The target is a DNA-binding FrmR family transcriptional regulator from Bacillales.

Target sequence: MVHHEQSDEHKENQHTRHSHHPDSVKKNLASRLNRIEGQIRGIKRMIECDTYCDDVITQIAATQSALNSVSKILLEGHLKGCVIDRIQEGDPEILDEFLTTVQKLMKK

Starting minibinder: NRLRELLSSRGRRRLARLFRRLASRISDPADRARKARAGAAVIETLPDDPTGDEIFRTLTRASDDNDVDFFELIAHFVDLLREF

All structures and binding outcomes here are computational estimates, and none has been measured.

## Step 1: L3F

The binder substitution L3F left predicted affinity about the same. In helix 1, leucine had rested against the target's I84 and I87. The larger phenylalanine also reached Q88, to no evident benefit, so the starting design remained the template, the best design so far.

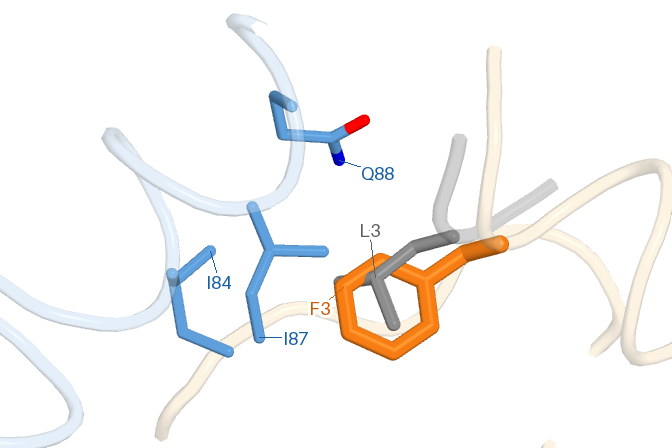
L3F, with the old side chain in gray, the new one in orange and target residues I84, I87 and Q88 in blue. The close-ups each come from a single predicted structure, whose polar contacts are dashed; the text follows the consensus of the predictions, so the two can differ.

## Step 2: F70R and F71L

Together, F70R and F71L made the design far less likely to bind, by the model. Both helix 5 rings had touched the target's K72, and F71 also met N68, L75, L105 and M106. The variant could not be placed reliably. A positive charge near K72 or a smaller side chain in that largely hydrophobic patch could be responsible.

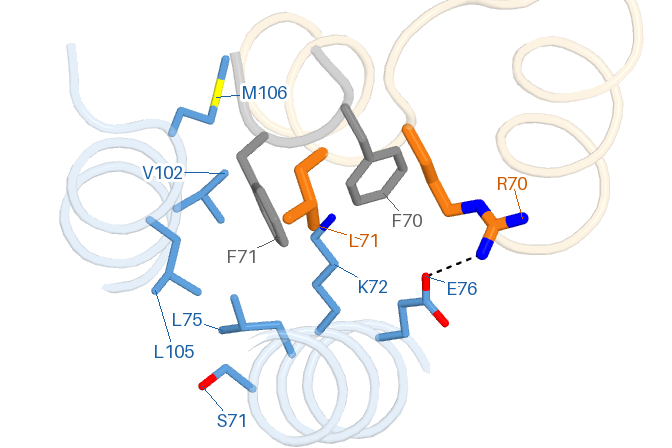
F70R and F71L, with target residues including K72, L75, L105 and M106.

## Step 3: R82Y

With R82Y, the design underperformed badly in silico. The helix 5 arginine had lain along the target's L95, D96 and L99, forming a salt bridge with D96. Tyrosine gave no dependable binding arrangement, perhaps because a rigid, neutral ring fitted poorly where a flexible, charged chain had been.

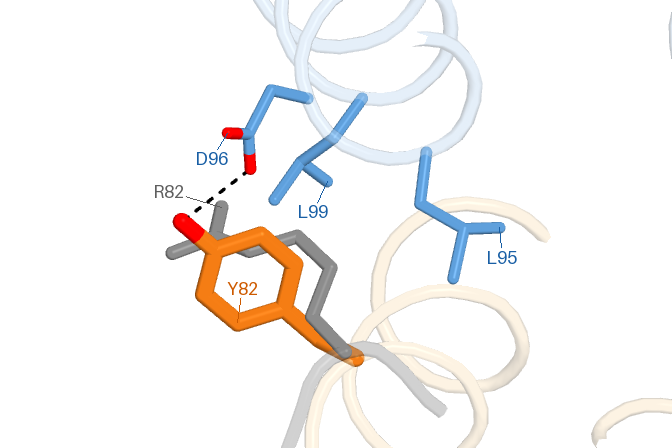
R82Y beside target residues L95, D96 and L99.

## Step 4: F56D and R82P

Predicted affinity was far lower with F56D and R82P, and the complex was too uncertain to interpret. F56, in helix 4, had leaned on the target's K72 and E76. Aspartate might repel E76, while proline would remove the salt bridge to the target's D96 and could distort helix 5.

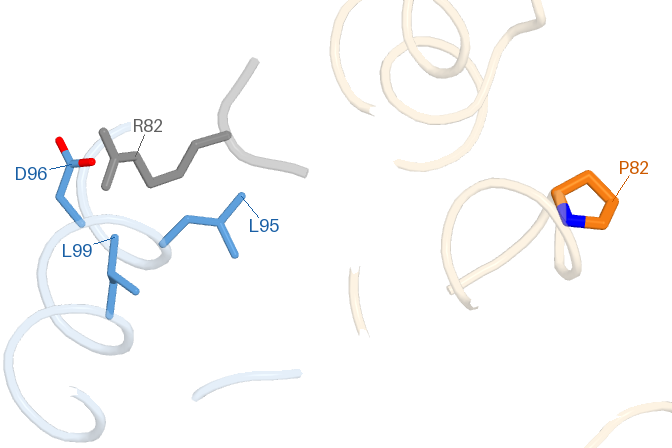
R82P laid onto the earlier design's pose, near target residues L95, D96 and L99.

## Step 5: F56W

F56W outperformed the starting design in silico and became the template. Tryptophan kept the contacts with the target's K72 and E76, added L75 and L79, and formed a hydrogen bond to E76. Its broader ring probably covered this stretch of target helix more fully, although the binder's I55 lost touch with L79.

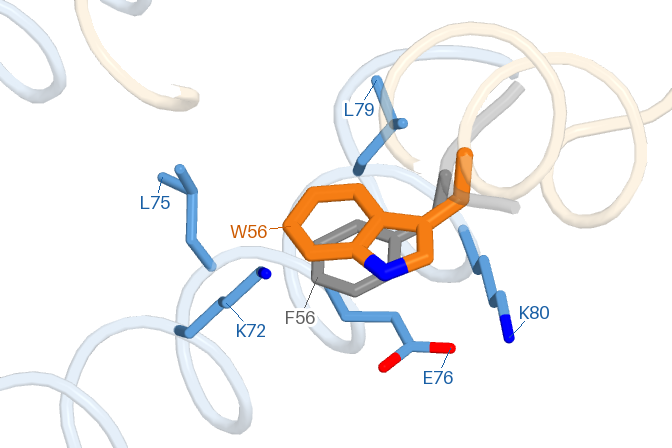
F56W among target residues K72, L75, E76, L79 and K80.

## Step 6: L3R and A75L

The variant carrying L3R and A75L was expected to be a much weaker binder. In the template, L3 met the target's I84, I87 and Q88, while A75 in helix 5 grazed L99, V102 and M106. No trustworthy complex emerged. Charge beside the isoleucines and crowding from the larger leucine are both plausible causes.

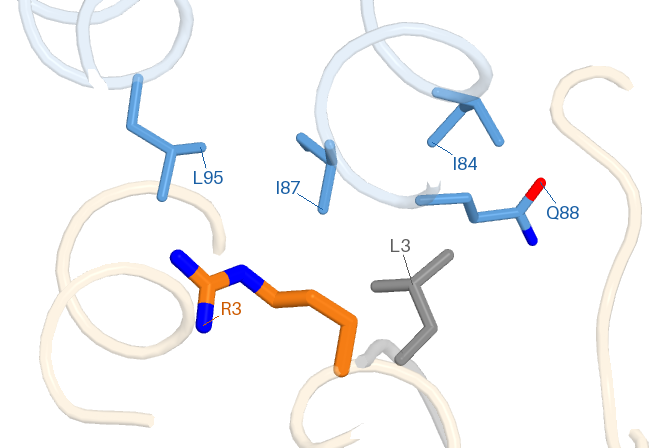
L3R with target residues I84, I87, Q88 and L95.

## Step 7: W56Q

W56Q lowered predicted affinity sharply, leaving the binder's placement uncertain. Glutamine can form hydrogen bonds, but lacks the flat surface that tryptophan had spread across the target's K72, L75, E76 and L79. This suggests that aromatic packing was the position's main contribution.

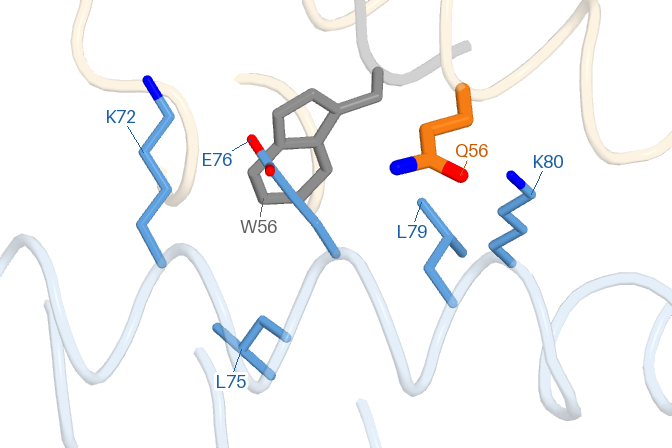
W56Q alongside target residues K72, L75, E76 and L79.

## Step 8: N1H

N1H performed on a par with the template in silico and was not kept. At the binder's N-terminus, asparagine had touched the target's Q88, whereas histidine engaged it through a backbone hydrogen bond. The binder's R2 lost contact with the target's I87, possibly offsetting any gain.

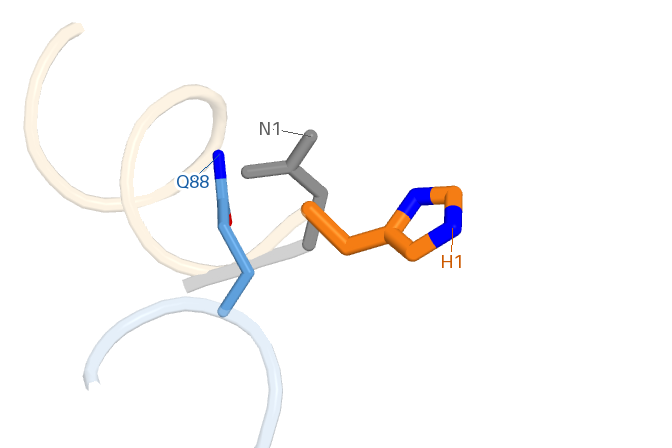
N1H next to target residue Q88.

## Step 9: D69S

D69S was expected to reduce affinity. This loop aspartate had only brushed the target's K107, and serine made no lasting contact. The binder's L3 also slipped away from the target's Q88. Losing a loose attraction to the lysine may have mattered, though so faint a contact is thin evidence.

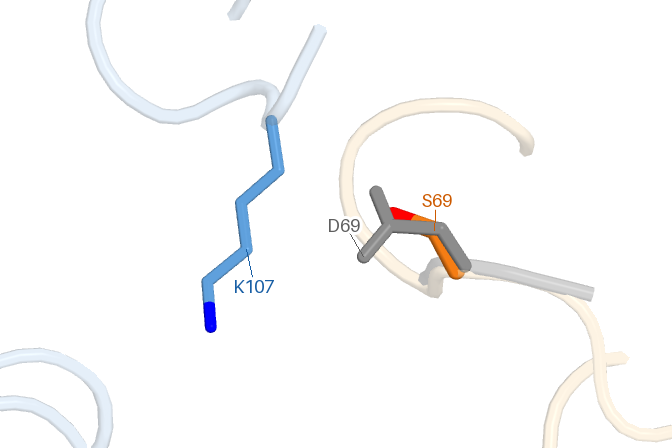
D69S and target residue K107.

## Step 10: R82M

By the model, R82M made binding less likely. Methionine preserved the packing against the target's L95, D96 and L99 but could not form the salt bridge, which may have been useful in this template. Elsewhere, the binder's L81 gained contact with the target's L95, and its L3 parted from the target's Q88.

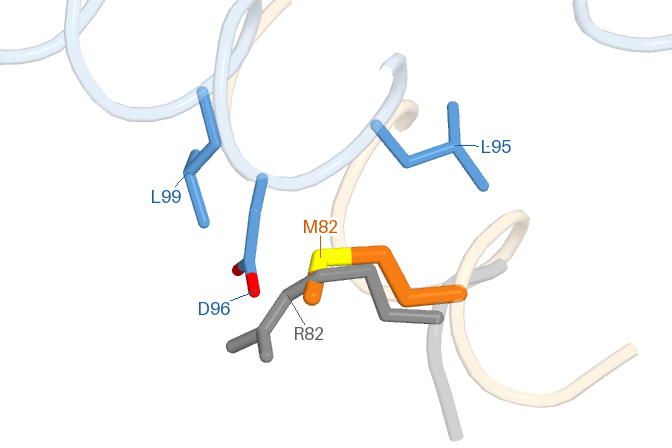
R82M with target residues L95, D96 and L99.

## Step 11: D53I and R82N

Combining D53I with R82N gave far lower predicted affinity, and no reliable structure of the complex. D53, in helix 4, had paired with the target's K80 despite sitting near the like-charged E76. Removing that salt bridge along with the one from R82 to the target's D96 may have cost too much, but the two effects cannot be separated.

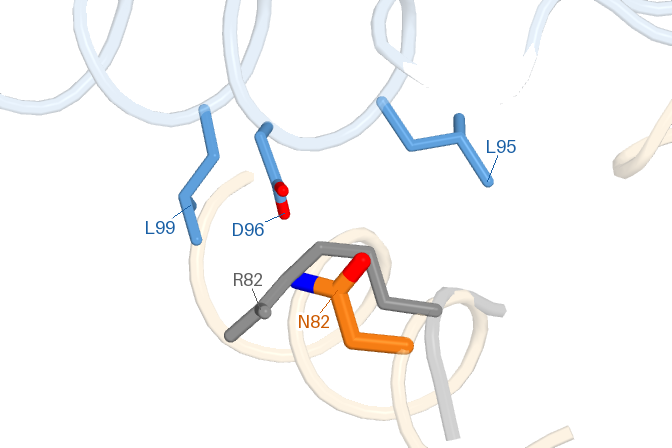
R82N laid onto the earlier design's pose, beside target residues L95, D96 and L99.

## Step 12: F70L and D79A

F70L and D79A, both in helix 5, were together expected to enhance affinity, and they entered the template. Leucine still met the target's K72, and alanine still met its L99. The binder's R2 gained packing against the target's Q88 and L3 gained a backbone hydrogen bond to it, while R82 left L99. Taking a charge away from that hydrophobic leucine plausibly helped, but neither substitution was tested alone.

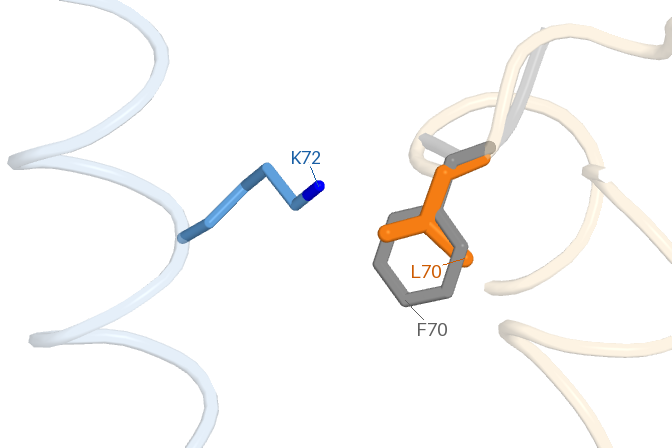
F70L beside target residue K72.

## Step 13: E72Q

Predicted affinity hardly moved with E72Q, so the template kept its glutamate. Either side chain at this helix 5 position lay against the target's M106, suggesting that the contact did not need a charge. The binder's R2 lost its packing against the target's Q88 without apparent cost.

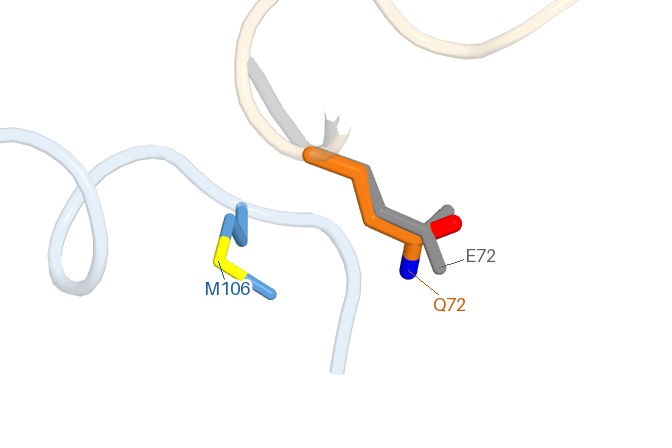
E72Q next to target residue M106.

## Step 14: L80A

L80A raised predicted affinity and was carried forward. Neither residue at this helix 5 position touched the target consistently. The neighboring L81 gained contact with the target's L95, while the binder's L3, A79 and R82 lost packing against the target's I84, L99 and D96, respectively. The helix may have settled differently, but the contacts do not explain the gain.

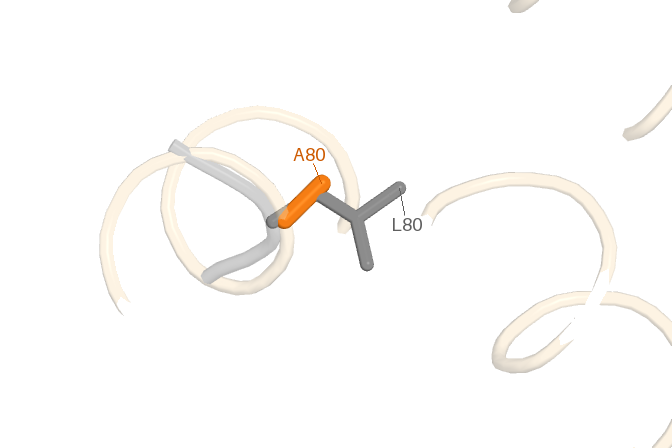
L80A, with no target residue close enough to be drawn.

## Step 15: L6V

The L6V variant was about as likely to bind as the template, by the model, and was set aside. This helix 1 position had no persistent target contact with either side chain. The binder's L81 lost its contact with the target's L95, which suggests that it contributed little.

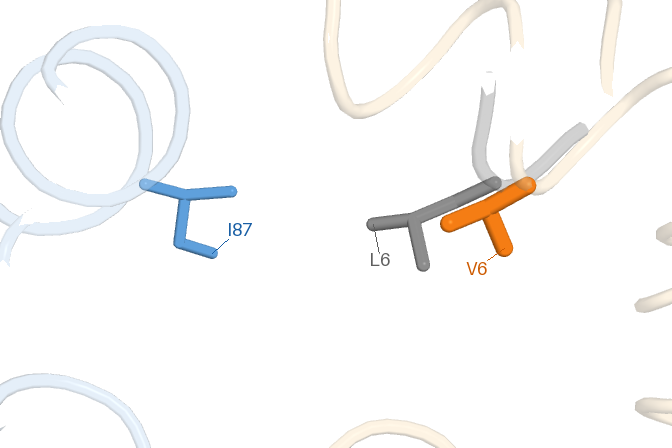
L6V and target residue I87.

## Step 16: R82A

R82A roughly matched the template in silico and was not adopted. Arginine had by now retained only its salt bridge to the target's D96, and alanine merely skimmed L95 and D96. The binder's I74 also lost contact with the target's F98. Position 82 may have mattered less in this template, or alanine may have been easier to accommodate than the earlier replacements.

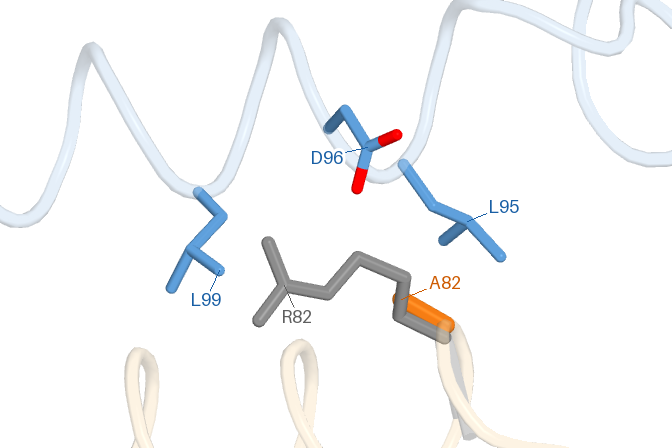
R82A near target residues L95, D96 and L99.

## Step 17: V78A

V78A was expected to have little effect on affinity, and valine stayed. From helix 5 it had reached the target's L95, F98 and L99, whereas alanine reached only L99. The contacts do not show why this loss of hydrophobic packing was tolerated.

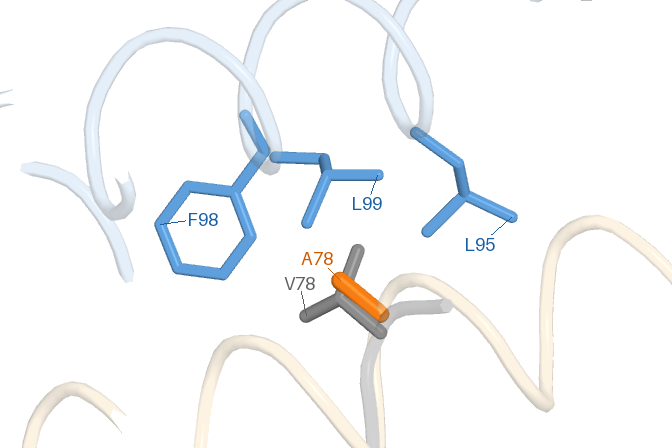
V78A with target residues L95, F98 and L99.

## Step 18: A75E and L81F

Pairing A75E with L81F in helix 5 left predicted affinity about level, and the template stood. Where alanine had made only glancing contacts, glutamate lay against the target's L99, Q103 and M106 and hydrogen-bonded to Q103. Phenylalanine, however, scarcely reached the target's L95, which leucine had contacted. The binder's N1, I55 and R82 gained contacts while its F71 lost the target's M106, so gains and losses may have balanced.

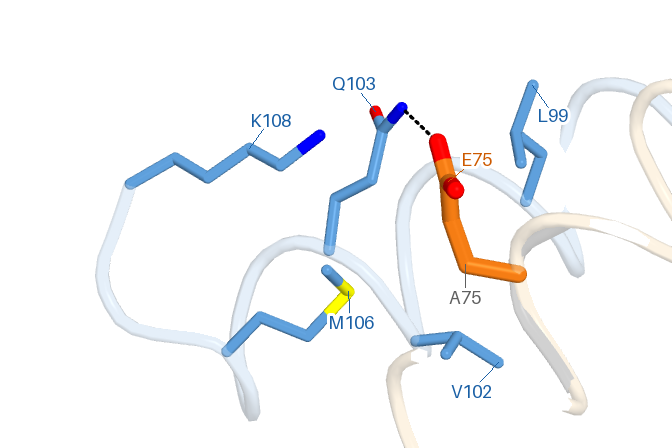
A75E among target residues including L99, V102, Q103 and M106.

## Step 19: L3P and D53S

The design with L3P and D53S underperformed by a wide margin in silico. Proline only grazed the target's I87, Q88 and G90, and the backbone hydrogen bonds from binder positions 2 and 3 to Q88 disappeared. Serine gave up the salt bridge to the target's K80. Either proline's missing backbone NH or the lost charge could explain the drop, which came despite a new contact between the binder's F71 and the target's N68.

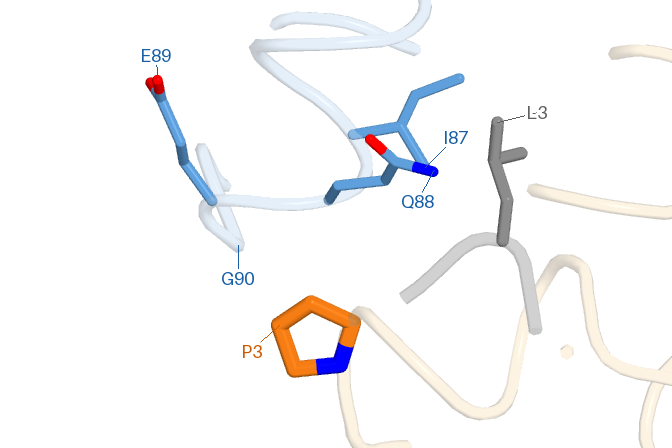
L3P, with the old binder laid onto the new pose, near target residues I87, Q88, E89 and G90.

## What the predictions favor

The best design was the template from step 14, carrying F56W, F70L, D79A and L80A. It was expected to be a far stronger binder than the starting design, and its interface was predicted with confidence.

Final sequence: NRLRELLSSRGRRRLARLFRRLASRISDPADRARKARAGAAVIETLPDDPTGDEIWRTLTRASDDNDVDLFELIAHFVAALREF

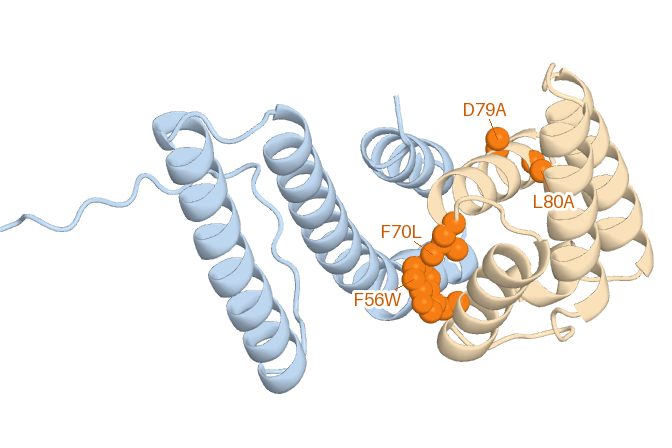
The final complex, with the target in pale blue, the binder in pale orange and the side chains that differ from the start as orange spheres.

The predictions favor a large aromatic residue at binder position 56, where tryptophan covered the target's L75, E76 and L79. Helix 5 supplied further hydrophobic packing, with F71 against the target's L75, L105 and M106, and I74 against F98 and V102, though neither was varied alone. Leucine at binder position 70 with alanine at 79 was favored as a pair, as was alanine at 80, while position 78 accepted valine or alanine.

Around this core, the predictions favor keeping the binder's D53 opposite the target's K80, aspartate at 69, and leucine or phenylalanine at 3, with the backbone free to hydrogen-bond to the target's Q88. The case for D53, and against arginine or proline at 3, rests on paired substitutions. Binder position 82 suited arginine facing the target's D96, although alanine did about as well in the final template.

The predictions argue against smaller polar residues at binder position 56, serine at 69, and F70R combined with F71L. They also disfavored tyrosine and methionine at 82 in the earlier templates, and every variant that put proline into a contacting helix had far lower predicted affinity.